The binding site on BrnT, the toxin of a type II toxin-antitoxin system from Thermodesulfobacteriota, posed a mixed chemical problem. Exposed aromatic rings lay among charged, mostly acidic side chains, so a binder had to cover oily surface while accommodating groups that prefer water.

Target: MDIWHTLNGFDFVWDEKKARKNLISHNISFEEACEVFFDPFYKLEDASRHGEERRGLIGYSESGRMLYVVSVEKGDEAWRIVSARKAVKKERRQYEEENDFV

Starting design, a helical minibinder of 90 residues: MSELLAVMEELIEALEEGMDEEIFLNKELYKETQRKIRKLYYEMKELYKEEFKKASEEERKEIEEERKKLYKKIPKFQENQYNLKQKKKR

Structure prediction before any mutation:
Amino acid sequence: MDIWHTLNGFDFVWDEKKARKNLISHNISFEEACEVFFDPFYKLEDASRHGEERRGLIGYSESGRMLYVVSVEKGDEAWRIVSARKAVKKERRQYEEENDFV
Amino acid sequence: MSELLAVMEELIEALEEGMDEEIFLNKELYKETQRKIRKLYYEMKELYKEEFKKASEEERKEIEEERKKLYKKIPKFQENQYNLKQKKKR
């Protein structure tokens, strides 16, 4: 069953069972994952699989956790959340290195 | 107008400036714009903590309207940056 969530004027959608599994496995709600989209320094990467275009976002939630969020664009101002986990060391370095060339 | 509102407006303008392809492709302009965005973003976050609680009901309403505009711009800015980065790699 699809769950819809609106944050800051954008719509996010996810599968309820996937969100529950993600919360159990990683202790990260998809509501928190949506917050990463509003980190102006988040890093985007291609996370496409099986012919489906997917984006990986590396960035901070409002609670201060750095997350890796996989999403699929569902149209203008709407995204599907596929998965969310804590960023690993390599991803944290990627975020930090690009923000450090100021 | 409060200091917070002024900083939010400047940040919106900086994000819009950073979406310009000519700026993105010029390393020095890109770096300057990124430093400006970072400075304004953290300044905004600090001022929000201090000023929102003290604001009148009318001021809070203005702040929330400006915040909506700003936060709506952030994902569009990042999508723009990603698209420009992919174009550059070709």

All structures were computed, as was each verdict on whether binding improved, declined or held, and nothing was measured. Substitutions always refer to the binder.

## Trial 1: R38A/K72Q

R38A/K72Q ranked level with the starting design, which remained the current lead. In helix 3, A38 kept arginine's contact with target F41 and added target V102. In helix 4, Q72 only grazed target F10, against which lysine had rested. Neither positive charge seemed essential at this stage.

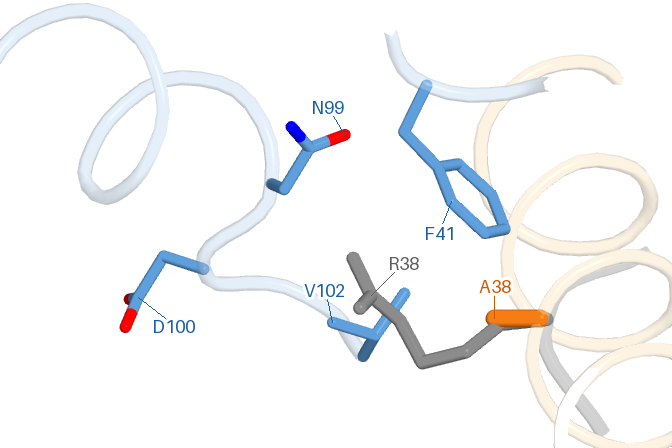
R38A near target F41 and V102, with the old side chain gray, the new one orange and target residues blue. Throughout, dashed lines are the polar contacts of just the one model drawn; some don't hold up in repeat predictions, and the text doesn't count them.

## Trial 2: Y71T

Y71T came out behind in the prediction. Tyrosine had lain against target N8 and F38, and threonine was probably too short to cover them. The variant could not be placed reliably on the target.

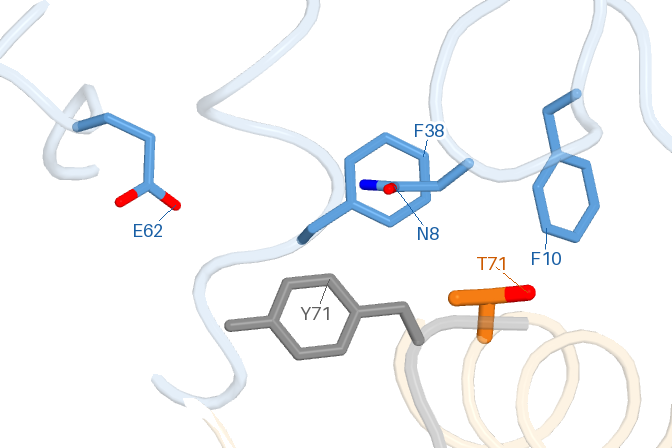
Y71T beside target N8, F10 and F38.

## Trial 3: R38T/Q78W

R38T/Q78W ranked far worse, with no dependable binding geometry. R38 had touched target F41, while Q78 in helix 4 had hydrogen-bonded to the backbone of target P40 and Y42. Since position 38 had tolerated alanine, the likelier cause was a bulky tryptophan unable to reproduce those bonds.

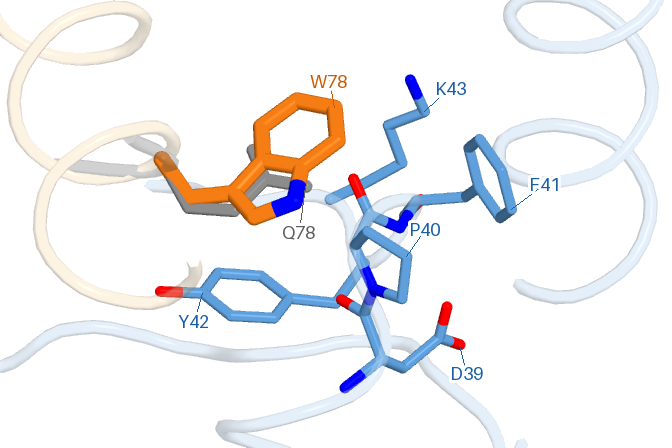
Q78W, overlaid on the earlier pose, near target P40, F41 and Y42.

## Trial 4: K72V/Y82M

K72V/Y82M was expected to be a weaker binder. It replaced the lysine against target F10 and the helix 4 ring covering target L44, E45 and R55. Either loss could have mattered, and the modelled complex was too uncertain to reveal new contacts.

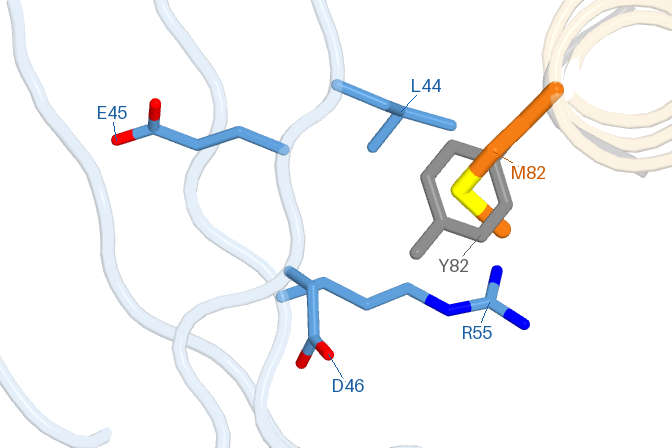
Y82M with target L44, E45, D46 and R55.

## Trial 5: Y71R/E79T

Y71R/E79T fell far behind in the prediction and yielded no trustworthy placement. The ring against target F38 was again removed, now along with the salt bridge from E79 to target R55. Any relief of repulsion between E79 and target E73 apparently failed to compensate.

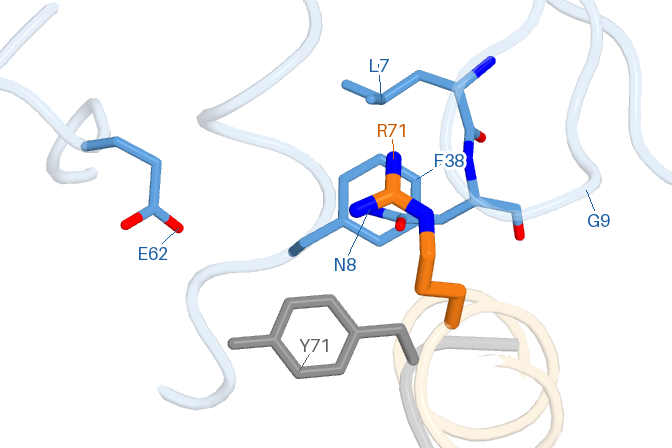
Y71R, overlaid on the earlier pose, near target N8, G9 and F38.

## Trial 6: Q78R

Q78R ranked better and became the current lead. Of glutamine's backbone hydrogen bonds, arginine kept the one to target Y42, while lying along target P40, F41 and Y42 and forming a salt bridge with target E98. Its long stem and charged, hydrogen-donating tip plausibly suited this meeting of nonpolar and polar surface.

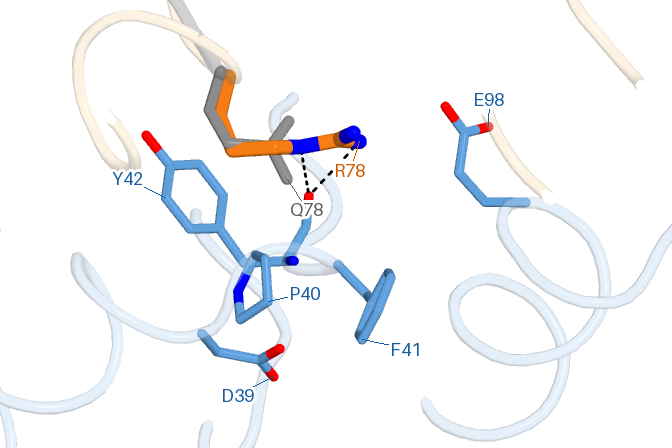
Q78R among target P40, F41, Y42 and E98.

## Trial 7: P75K/Q81E

P75K/Q81E came out far ahead in the prediction and was carried forward with Q78R. Proline had sat against target F10, F38 and W79, whereas lysine kept W79 and paired with target E73. Position 81, formerly without a steady partner, gained a salt bridge to target K43, despite nearby target E98.

The binder also shifted, bringing its Y30 to target K43, K31 to target D100 and K68 to the backbone of target G9, while giving up some nonpolar contacts. The new charge pairs probably helped, as might removing a proline from helix 4, but neither substitution was tested alone.

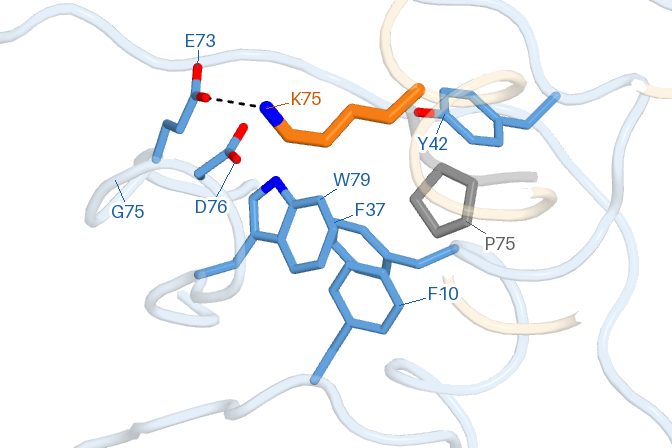
P75K near target F10, E73 and W79.

## Trial 8: I74T/R78L

I74T/R78L ranked far worse than the new lead, and its position on the target was unresolved. Leucine's side chain could not replace arginine's hydrogen bonds to the backbone of target P40 and Y42, and threonine offered P40 less nonpolar surface than isoleucine. Both may have contributed.

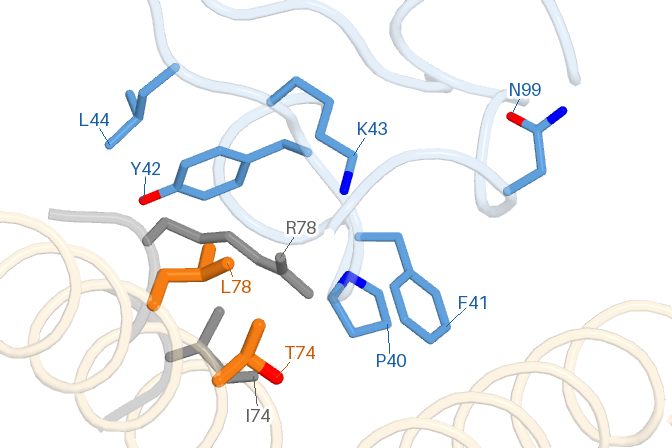
R78L and I74T beside target P40, F41 and Y42.

## Trial 9: Q34K/K75I

Q34K/K75I was expected to be a far weaker binder. In helix 3, K34 turned a marginal contact into hydrogen bonds with target E98 and N99. I75 touched target F10 and W79 but gave up the salt bridge to target E73, and hydrogen bonds elsewhere disappeared. This suggested that charge served position 75 better than hydrophobic bulk, although K34 could also have been responsible.

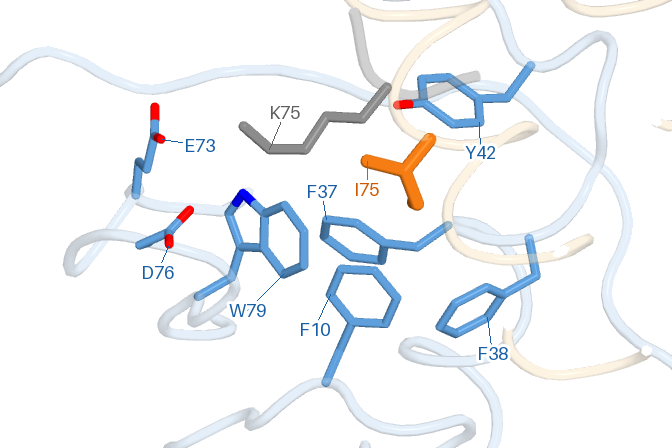
K75I with target F10, E73 and W79.

## Trial 10: K31Y/Y82L

K31Y/Y82L left the ranking essentially unchanged and was not kept. Y31 retained lysine's contact with target D100 and added a hydrogen bond to the backbone of target E97. L82 still covered target L44, E45 and R55, though not D46, so an aromatic ring appeared dispensable there, at least alongside Y31.

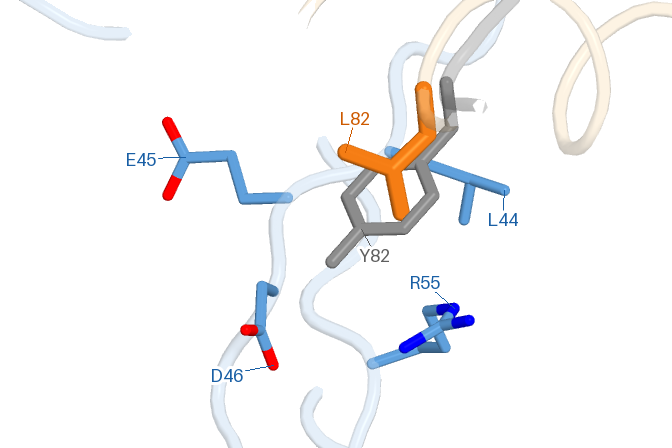
Y82L beside target L44, E45, D46 and R55.

## Trial 11: Y30F/E81D

With Y30F/E81D, the design came out far behind in the prediction. Both positions lost their links to target K43: phenylalanine lacked the hydrogen-bonding hydroxyl, and aspartate, one carbon shorter than glutamate, apparently could not reach. D81 also remained near the like charge of target E98.

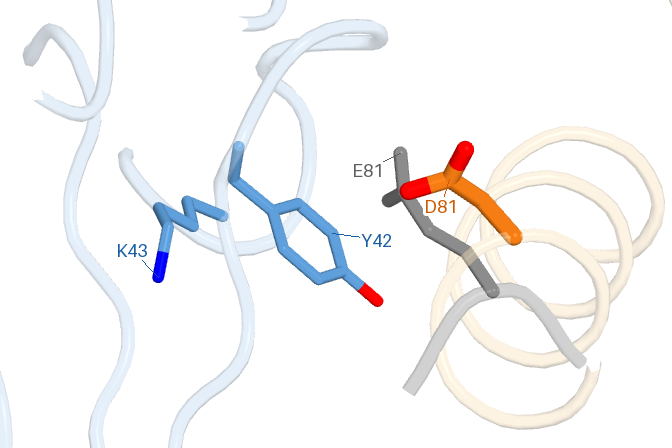
E81D near target Y42 and K43.

## Trial 12: K68A/R78K

K68A/R78K ranked far worse. Alanine gave up the contacts of K68 with target G9 and F10 and its salt bridge to target E77. K78 still bonded to the backbone of target Y42 but no longer to that of P40, perhaps because lysine lacks arginine's broad, forked tip. The two effects could not be separated.

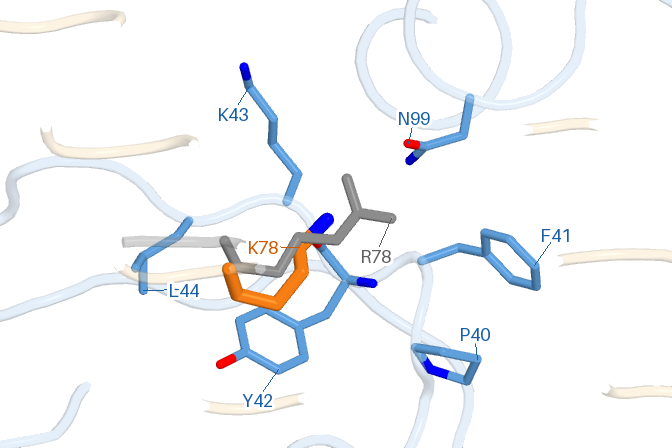
R78K alongside target P40, F41 and Y42.

## Trial 13: Y30R/E81D

Y30R/E81D was expected to bind far more weakly. Both original residues had engaged target K43, and neither replacement found a steady partner. A second large setback involving D81 pointed toward glutamate's reach, although position 30 had changed both times.

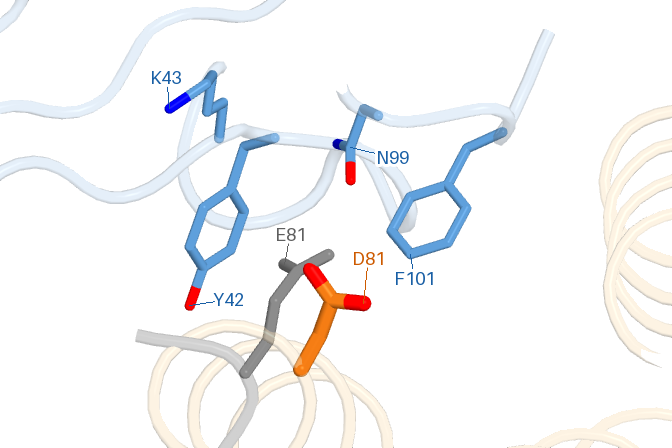
E81D with target Y42, K43, N99 and F101.

## Trial 14: R38V/R67N

R38V/R67N roughly tied with the current lead and was set aside. Valine preserved contact with target F41 and F101 and added V102, but lost arginine's bond to the backbone of target N99. Position 67 only brushed target N8 before and after. The bond from Y30 to target K43 vanished without evident cost, further implicating E81D in trials 11 and 13.

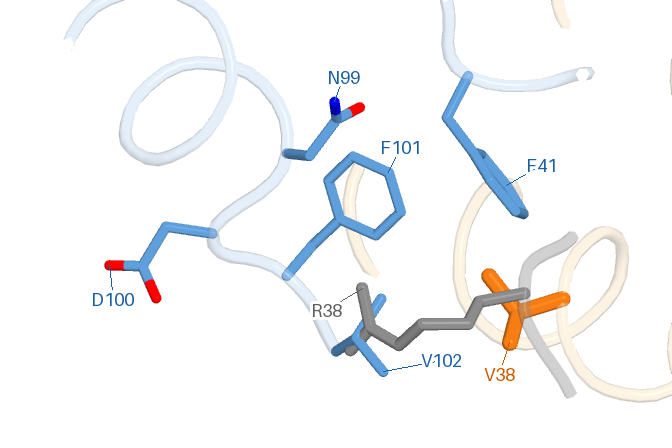
R38V near target F41, N99, F101 and V102.

## Trial 15: Y41V/E64L

Y41V/E64L came out ahead in the prediction and became the current lead. In helix 3, valine met target P40 and F41 just as tyrosine had, while position 64 in helix 4 had no lasting target contact in either form. The contacts did not explain the gain.

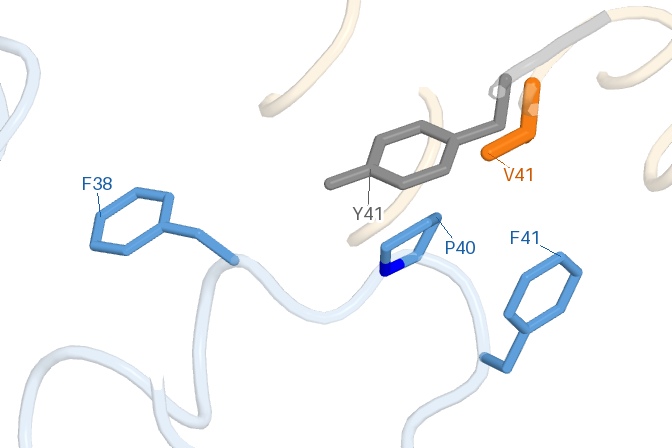
Y41V beside target F38, P40 and F41.

## Trial 16: K31G/R67Q

K31G/R67Q ranked about the same and was not adopted. The contact of K31 with target D100 and the hydrogen bond of R67 to target N8 both dwindled to glancing touches, suggesting that these interactions contributed little.

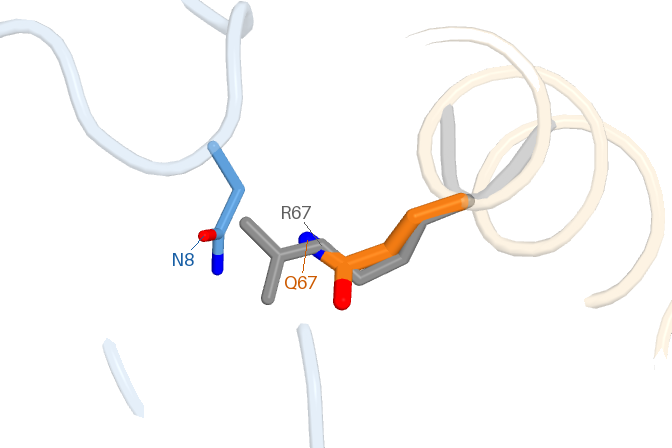
R67Q next to target N8.

## The resulting design

The best design came from trial 15, carried Y41V/E64L/P75K/Q78R/Q81E and ranked far better than the start, with a confidently predicted interface.

Final sequence: MSELLAVMEELIEALEEGMDEEIFLNKELYKETQRKIRKLVYEMKELYKEEFKKASEEERKEILEERKKLYKKIKKFRENEYNLKQKKKR

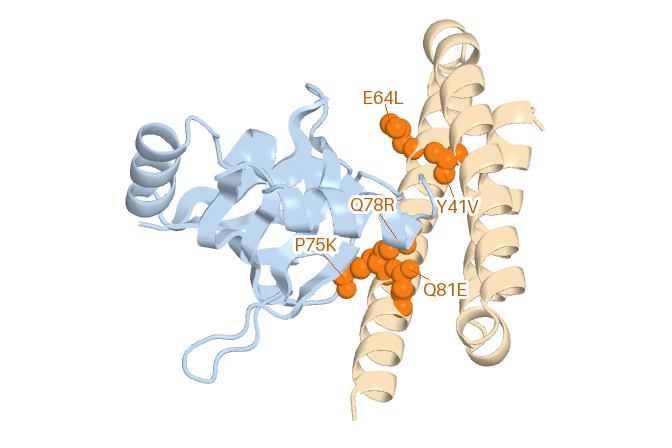
The final complex, with the target pale blue, the binder pale orange and side chains that differ from the start as orange spheres.

## What the predictions favored

The predictions favored an interface carried mainly by helix 4. Arginine did best at binder position 78, where it bonded to the backbone of target P40 and Y42. Around it, matched charges joined K75 to target E73, E81 to target K43 and K68 to target E77, although each was tested only in a double substitution. Nonpolar cover came from Y71 over target F10 and F38, I74 on target P40, V41 on target P40 and F41, and tyrosine or possibly leucine at 82 over target L44. Binder positions 31 and 67 were permissive, and 38 accepted alanine or valine.

The clearest single change to avoid was shrinking Y71 to threonine. Paired substitutions also argued against tryptophan, leucine or lysine at 78, the shorter aspartate at 81, and removing the positive charge at 68 or 75.